Engineer: The target is a type II toxin-antitoxin system YafQ family toxin from Actinomycetota: MLLPEYTPAFARDIKKLQKKRVNLEHLKSVTELILENSPDSMEELRRRHRMHTLKGNWAGAKECHVANAGDWLLIWRTSKTHAYFLRTGTHDDLF

The starting nanobody, numbered sequentially along its chain, is: EVQLVESGGGLVQAGGSLRLFCAASGFTLSDYMIAWLRQAPGKRREWVALIQSSGSTGYADSVKDRFTISRDNAKNTVSLQMNSLKPEDTAIYFCARYKDFFIDLWGQGTQVTVSS

Modelled complex:
């Protein structure tokens, strides 16, 4: 299991969602899968959340869809020991 | 009304063991991610161990295989079993609750001192 780093940018995105009264339960579930970092959790991220690796300015970072429907993305990077949660929000907010 | 209270700290010789307890009141611990953090004098507070609401656990590399976090849902407590203690484990140990990706509740802390 990885150690979480909730970056300042991620924290600002979370506060924005809280002000909009967005239910964060799906995001919590996805971040828990990322922290688990097991073969089963990674397969669920690929299958249910369309996890993929970004390129360009985000090279080395991963992206997934927080919920099956809607435009809700999560961007993170991992090391051997940590998951760095970078951004979350709509496609337009992040790109 | 909601609080976390740590106990079980003390003075121990290197190589010894301690068990810390974190008791919650006013809420159900198993609904949240709970972490143990520590702060040595002059150092920043650092992450030690966590337990997710699912029961999955994680550890900092410096304590992996020596410390064990566990939860007792019936007693509404989280504990940290600390084995093979080293002088560098000397710190104030805090339990903390994560709510929506932020720590919103801290215990007062319990001192652990490991003498050589």
């Amino acid at each position: 299991m990885l150690l979480p780093e909730y970056t300042p940018a991620f924290a600002r995105d979370i506060k924005k969602l809280q002000k909009k009264r967005v239910n964060l339960e799906h995001l919590k579930s996805v971040t828990e899968l990322i922290l688990e970092n097991s073969p089963d959790s990674m397969e669920e991220l690929r299958r249910r959340h369309r996890m993929h690796t970004l390129k360009g300015n985000w090279a080395g970072a991963k992206e997934c869809h927080v919920a099956n429907a809607g435009d809700w993305l999560l961007i993170w990077r991992t090391s051997k020991t940590h998951a760095y949660f970078l951004r979350t929000g709509t496609h337009d907010d992040l790109f | 009304e909601v609080q976390l209270v740590e106990s079980g700290g003390g003075l121990v010789q290197a190589g010894g063991s301690l068990r810390l307890f974190c008791a919650a009141s006013g809420f159900t611990l198993s609904d949240y991610m709970i972490a143990w953090l520590r702060q040595a004098p002059g150092k920043r507070r650092e992450w030690v161990a966590l337990i997710q609401s699912s029961g999955s656990t994680g550890y900092a590399d410096s304590v992996k295989d020596r410390f064990t976090i566990s939860r007792d849902n019936a007693k509404n407590t989280v504990s940290l079993q600390m084995n093979s203690l080293k002088p560098e484990d000397t710190a104030i140990y805090f339990c903390a609750r994560y709510k929506d990706f932020f720590i919103d509740l801290w215990g007062q802390g319990t001192q652990v001192t490991v003498s050589s």

Analyst: All structures and binding effects here are computed predictions, and none is a measurement.

Engineer: What does L50F+Q52R do in the binder's CDR2?

Analyst: Predicted affinity falls. Binder Leu50 originally touches target Met1 and Pro4, while Gln52 meets target Met1 and Glu32. The variant has no reliable pose, so crowding by the larger side chains is only a possible explanation.

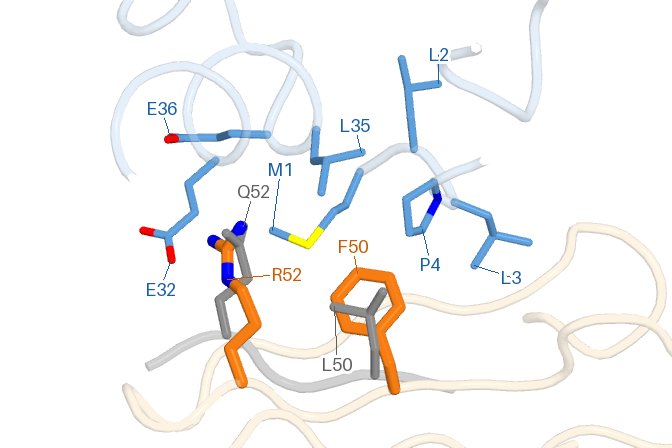
L50F+Q52R near target Met1, Pro4 and Glu32, with old side chains gray, new ones orange and target residues blue. The close-ups each come from a single predicted structure, whose polar contacts are dashed; the discussion ignores those that don't recur across predictions.

Engineer: What about M33V in CDR1 with F101I+F102N in CDR3?

Analyst: The modelled interaction gets much weaker. In the starting binder, Met33 touches target Tyr6, Phe101 nestles among target Tyr6, Phe10, Ile14, Leu27, Lys28 and Thr31, and Phe102 covers target Ala11, Ile14 and Lys15. The variant cannot be placed with confidence, but losing both rings plausibly strips away much of the hydrophobic contact.

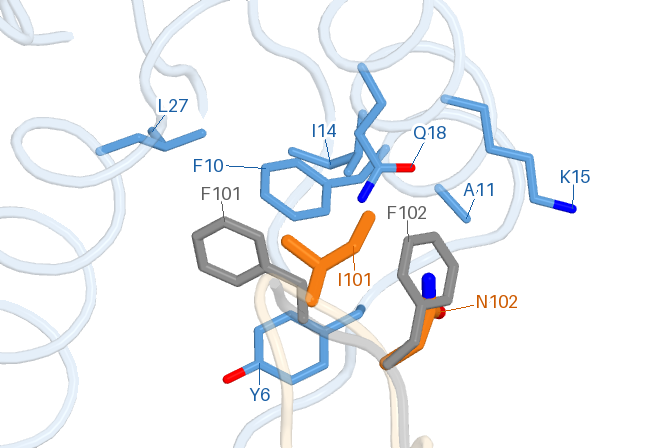
F101I+F102N laid onto the earlier design's pose, near target Tyr6, Phe10 and Ile14.

Engineer: How does L50R+S53P fare in CDR2?

Analyst: Predicted affinity falls sharply, and no dependable pose emerges. Arginine brings charge to where binder Leu50 meets the nonpolar target Met1 and Pro4. Proline may distort the loop where binder Ser53 grazes target Glu32. Either could be responsible.

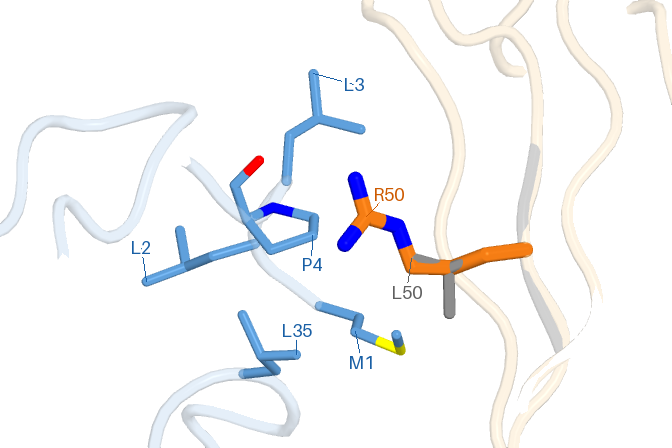
L50R laid onto the earlier design's pose, near target Met1, Leu3 and Pro4.

Engineer: And S56W+T57V in CDR2 with D100K in CDR3?

Analyst: The modelled interaction becomes far weaker. Originally, binder Ser56 hydrogen-bonds to target Glu36, Thr57 brushes target Met1, and Asp100 rests against target Leu24. Losing the hydroxyl at 56 or reversing the charge at 100 could matter, though the new pose is too uncertain to tell.

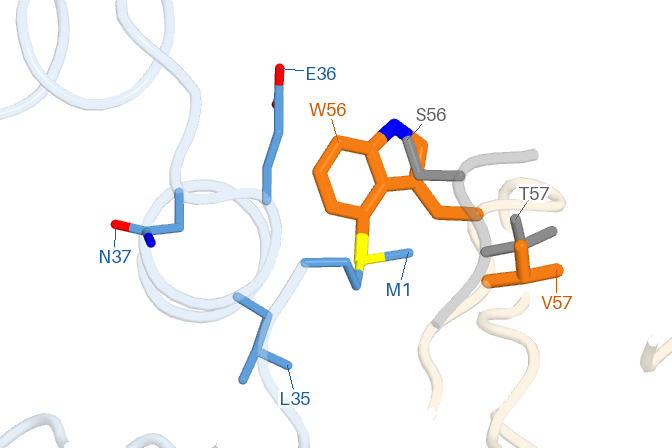
S56W+T57V beside target Met1, Leu35 and Glu36.

Engineer: What happens with L50V+Q52L+F101Y, across CDR2 and CDR3?

Analyst: Predicted affinity rises sharply, making this the best design so far. Binder Val50 keeps target Met1 but gives up Pro4. Binder Leu52 retains target Met1 and Glu32 and adds Leu35, a good nonpolar match.

Binder Tyr101 keeps most of the old ring's contacts and adds hydrogen bonds to target Thr31 and the backbone of Leu27 and Lys28. The backbone of binder Asp31 also bonds to target Lys28. The tyrosine hydroxyl probably anchors the ring against the helix, but the three mutations share the credit.

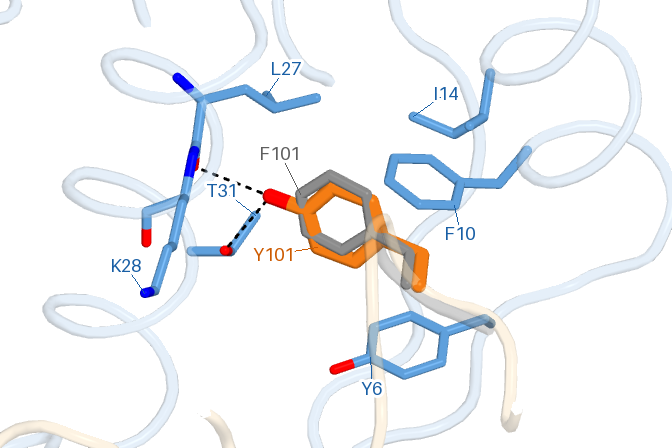
F101Y among target Tyr6, Phe10, Leu27, Lys28 and Thr31.

Engineer: What does adding Y59V in CDR2 and Y98M in CDR3 do?

Analyst: The modelled interaction gets stronger, and both mutations join the best design so far. Binder Val59 only skims target Leu3, and Met98 touches target Tyr6, just as the tyrosines did. Elsewhere in the binder, Val50 gains target Leu3 and Met33 loses its hold on target Tyr6. These small shifts do not clearly explain the gain.

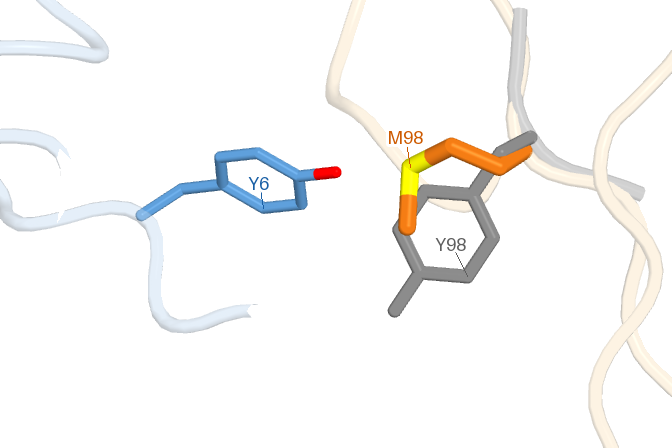
Y98M next to target Tyr6.

Engineer: Suppose three positions revert, with L52Q+V59Y+Y101F?

Analyst: Predicted affinity falls a long way. Binder Gln52 keeps only target Met1, and Tyr59 still skims target Leu3. Binder Phe101 occupies the same pocket without tyrosine's hydrogen bonds. The bonds from binder Asp31 to target Lys28 and binder Ser53 to target Glu32 also vanish. New contacts with target Met1, Pro4 and Thr81 apparently cannot compensate.

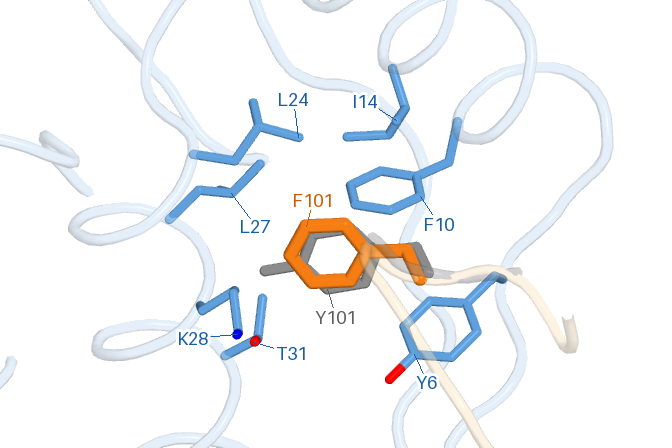
Y101F among target Tyr6, Phe10, Leu27 and Thr31.

Engineer: How about S53I in CDR2 with Y101H in CDR3?

Analyst: The modelled interaction gets much weaker. Binder Ile53 leans on target Lys28 and Glu32, bonding to the latter through its backbone in the absence of a hydroxyl. Binder His101 still bonds to target Thr31 but loses Ile14 and the helix backbone bonds, perhaps because it is shorter than tyrosine.

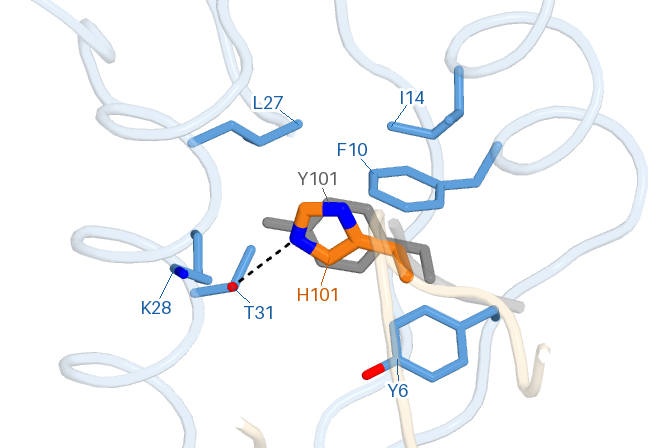
Y101H near target Ile14, Leu27, Lys28 and Thr31.

Engineer: What comes of L52P+S53E+S54Y, all in CDR2?

Analyst: Predicted affinity falls steeply, and the pose becomes uncertain. Binder Leu52, Ser53 and Ser54 all lie by target Glu32. Proline removes leucine's reach, glutamate puts a like charge where serine made a hydrogen bond, and tyrosine adds bulk. Any of these might disturb the loop.

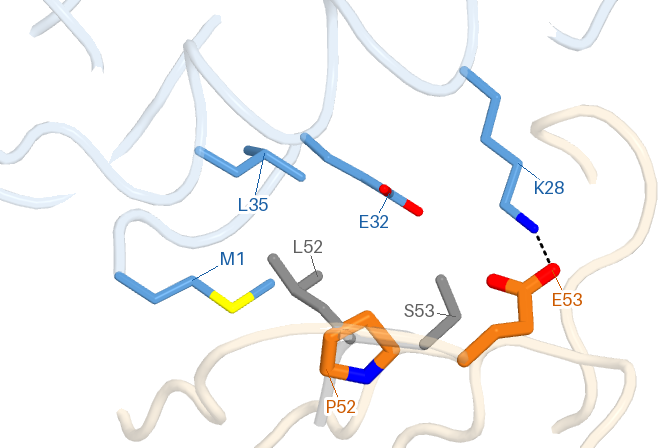
L52P+S53E near target Met1, Glu32 and Leu35.

Engineer: And G58L+V59S in CDR2, together with Y101H?

Analyst: The modelled interaction is far weaker. Binder Leu58 makes fuller contact than glycine, reaching target Met1, Leu2 and Leu3, while Ser59 has no lasting partner. Binder His101 again misses target Ile14 and the backbone of Leu27 and Lys28. That recurring loss makes histidine a suspect, though it is not isolated here.

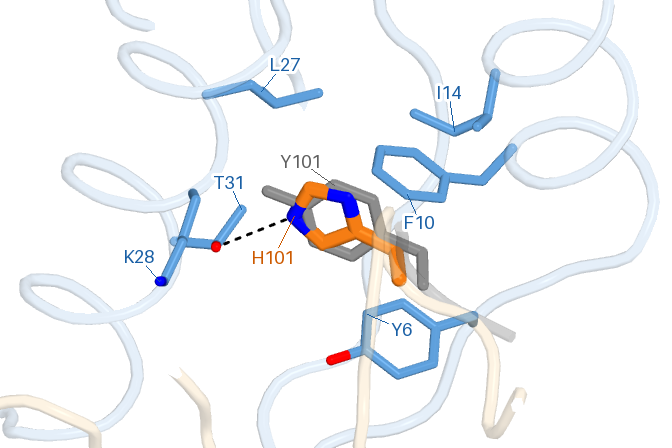
Y101H beside target Phe10, Ile14, Leu27 and Thr31.

Engineer: What is the effect of L52F+S56G in CDR2?

Analyst: A large fall in predicted affinity. Binder Phe52 holds target Met1 and Leu35 but loses Glu32, and Gly56 cannot make serine's bond to target Glu36. Binder Asp31 and Ser53 lose their hydrogen bonds too, and Val50 leaves target Met1. The rigid ring may shift the whole loop.

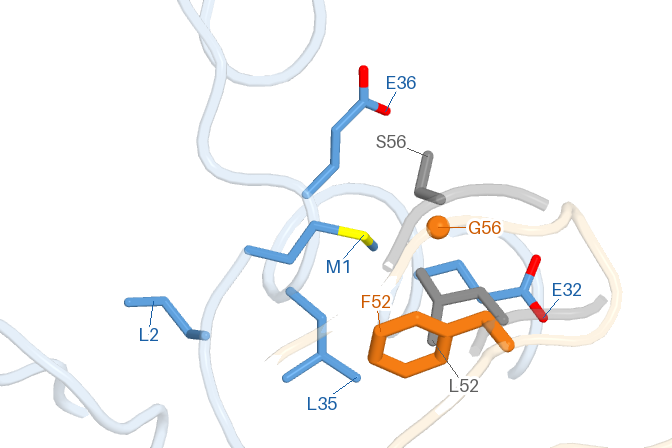
L52F+S56G near target Met1, Glu32, Leu35 and Glu36.

Engineer: Where does V50L+S53T in CDR2 leave things?

Analyst: Predicted affinity is about unchanged, so the best design so far stays. Binder Leu50 adds target Pro4 to Met1 and Leu3. Binder Thr53 preserves the hydrogen bond to target Glu32 and adds a backbone bond and packing there, while Leu52 lets go of that residue. Both swaps conserve the side chain's chemistry, which probably explains the tolerance.

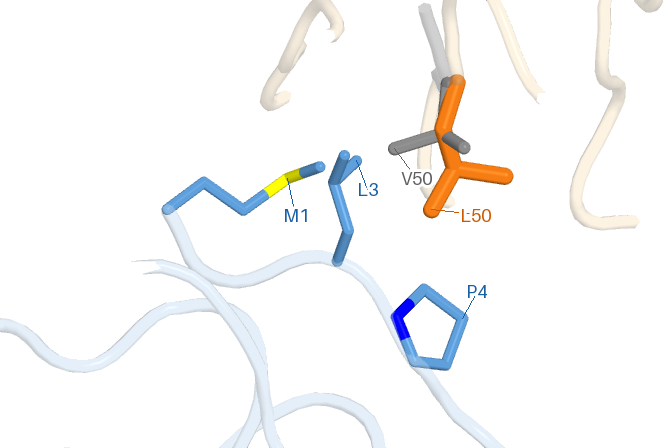
V50L against target Met1, Leu3 and Pro4.

Engineer: What about S53N in CDR2 with Y101W in CDR3?

Analyst: The modelled interaction gets much weaker. Binder Asn53 only grazes target Glu32, losing serine's bond. Binder Trp101 extends to target Leu24 and still bonds to Thr31, but not to the helix backbone. Binder Asp100 trades target Leu24 for a salt bridge with Lys28, which loses its bond to binder Asp31. Broader contact seems a poor substitute for well-placed hydrogen bonds.

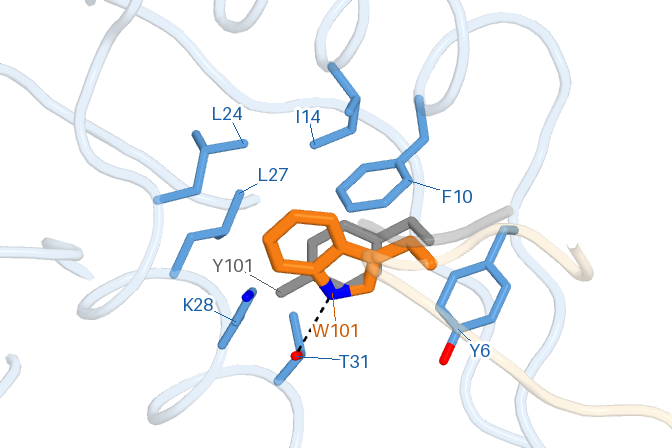
Y101W among target Tyr6, Leu24, Leu27, Lys28 and Thr31.

Engineer: How does the binder respond to L52A+Y101P?

Analyst: Its predicted affinity falls heavily. Binder Ala52 keeps target Met1 but loses Glu32 and Leu35. Binder Pro101 touches target Phe10 and Ile14 and makes a backbone bond to Tyr6, yet abandons Leu27, Lys28 and Thr31. Both side chains look too short to reach the helix running from target Leu27 to Glu36.

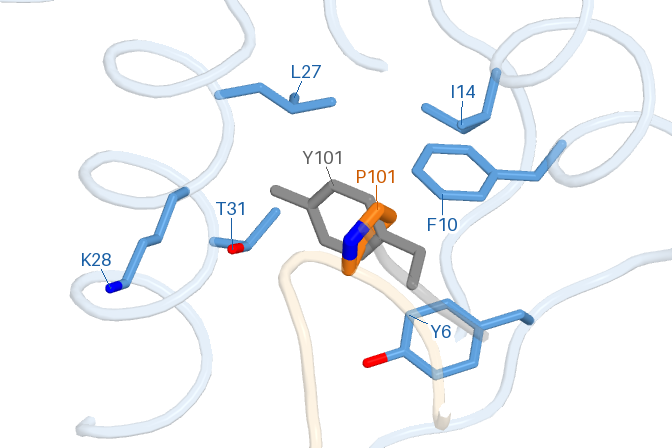
Y101P near target Tyr6, Phe10, Ile14 and Thr31.

Engineer: And M33Y in CDR1 with F102W in CDR3?

Analyst: The modelled interaction turns far weaker. Binder Met33 lies loosely by target Pro4, Tyr6 and Leu35, and Phe102 sits against the helix bearing target Ala11, Ile14 and Lys15. One or both spots may lack room for a bigger side chain, but there is no trustworthy pose to confirm it.

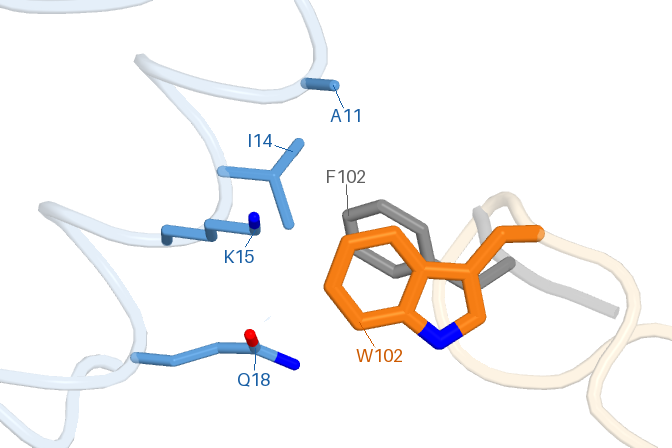
F102W beside target Ala11, Ile14, Lys15 and Gln18.

Engineer: What does S54G+G58S do in CDR2?

Analyst: Predicted affinity falls. Binder position 54 merely brushes target Glu32 either way, while binder Ser58 gains contact with target Met1 and bonds to its backbone. The contacts do not explain the decline. Moving a glycine might change the loop's preferred shape.

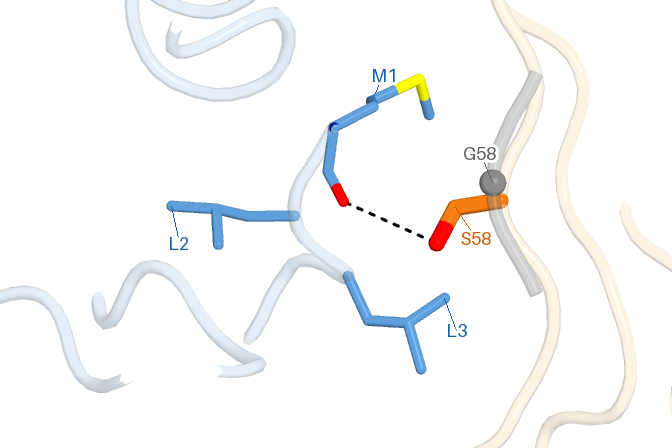
G58S near target Met1, Leu2 and Leu3.

Engineer: What follows from S53G+Y101H+F102Y, across CDR2 and CDR3?

Analyst: A much weaker modelled interaction. Binder Gly53 loses the bond to target Glu32. Binder His101 stays in the pocket, this time touching target Ile14, but still lacks the backbone bonds. Binder Tyr102 leaves target Ala11, Ile14 and Lys15 and only skims Gln18, so a hydroxyl may not suit this neighbouring ring.

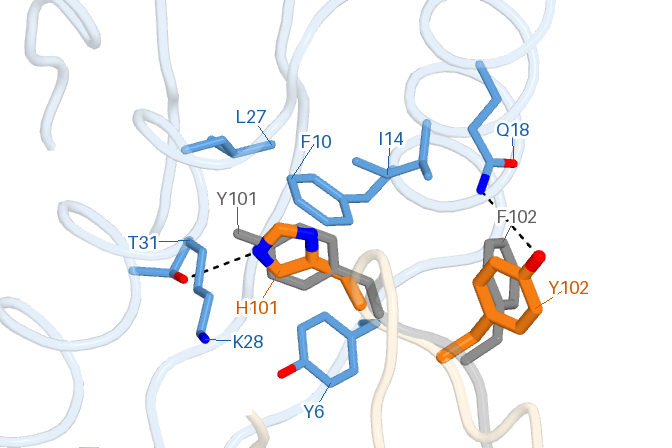
Y101H+F102Y near target Phe10, Ile14, Gln18 and Thr31.

Engineer: How does L52Y+S54R fare in CDR2?

Analyst: Predicted affinity falls sharply. Binder Arg54 forms a salt bridge with target Glu32. Binder Tyr52 gives up that residue, keeps target Met1 and Leu35, and bonds to the backbone of Leu2. Meanwhile, binder Asp31 and Ser56 lose their hydrogen bonds and Val50 loses target Met1. The resemblance to the Phe52 variant suggests that a ring here displaces its neighbours.

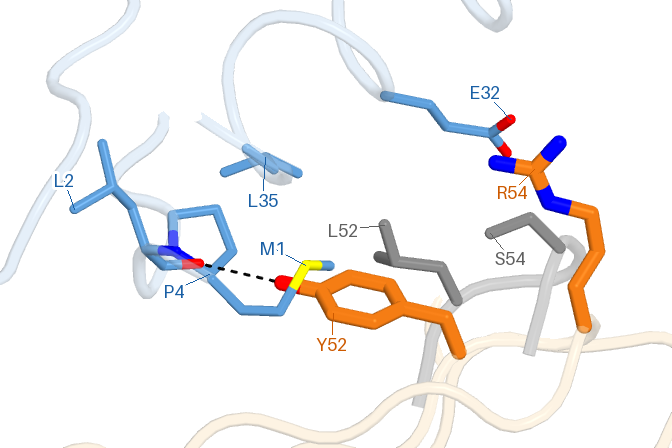
L52Y+S54R near target Met1, Leu2, Glu32 and Leu35.

Engineer: What about V50T in CDR2 with F102S in CDR3?

Analyst: The modelled interaction gets far weaker. Binder Thr50 keeps target Met1 but loses Leu3, and Ser102 makes no stable contact where phenylalanine covered target Ala11, Ile14 and Lys15. Both put polar groups at largely nonpolar contacts, which probably accounts for the loss.

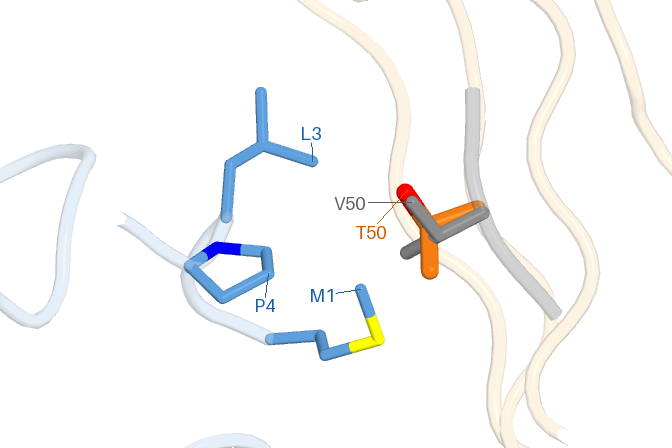
V50T beside target Met1, Leu3 and Pro4.

Engineer: Which design comes out best overall?

Analyst: The one from round six, carrying L50V+Q52L+Y59V+Y98M+F101Y. Its predicted affinity is far above the starting design's, and its interface is modelled with confidence.

Its sequence is: EVQLVESGGGLVQAGGSLRLFCAASGFTLSDYMIAWLRQAPGKRREWVAVILSSGSTGVADSVKDRFTISRDNAKNTVSLQMNSLKPEDTAIYFCARMKDYFIDLWGQGTQVTVSS

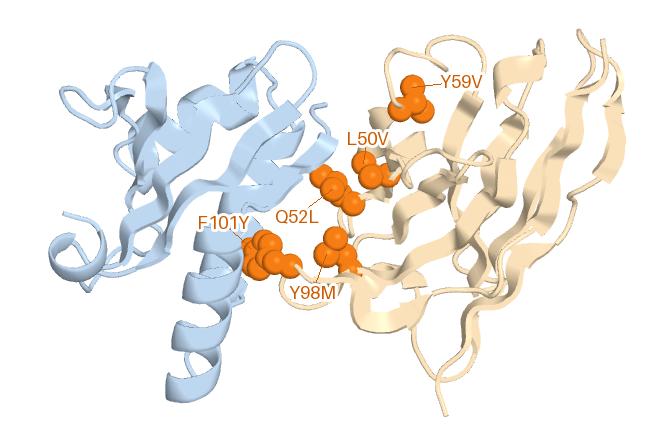
The whole final complex, with the target pale blue, the binder pale orange and the side chains that differ from the start as orange spheres.

Engineer: So what does this target want from a binder?

Analyst: The predictions favor a pair of aromatic residues in CDR3, though every round combines mutations, so individual preferences are inferred. Binder position 101 does best as tyrosine, whose ring fits among target Tyr6, Phe10, Ile14 and Leu27 while it hydrogen-bonds to Thr31 and the helix backbone. Position 102 does best as phenylalanine, covering target Ala11, Ile14 and Lys15.

In CDR2, they favor aliphatic side chains beside the target's N-terminus: valine or leucine at binder position 50, and leucine at 52 to span target Met1 and Leu35. Small hydroxyl-bearing residues suit the target's acidic helix face, with serine or threonine at binder position 53 for Glu32 and serine at 56 for Glu36. The binder's Val59 and Met98 are favored together, for unclear reasons. Supporting contacts come from binder Asp31, framework Trp47 and Asp100, on target Lys28, Pro4 and Leu24 respectively.

The predictions argue against rings at binder positions 50 and 52, polar or charged residues at 50, prolines at these loop contacts, and replacing Tyr101 or Phe102. They also discourage trading the established hydrogen bonds for extra bulk or a new salt bridge.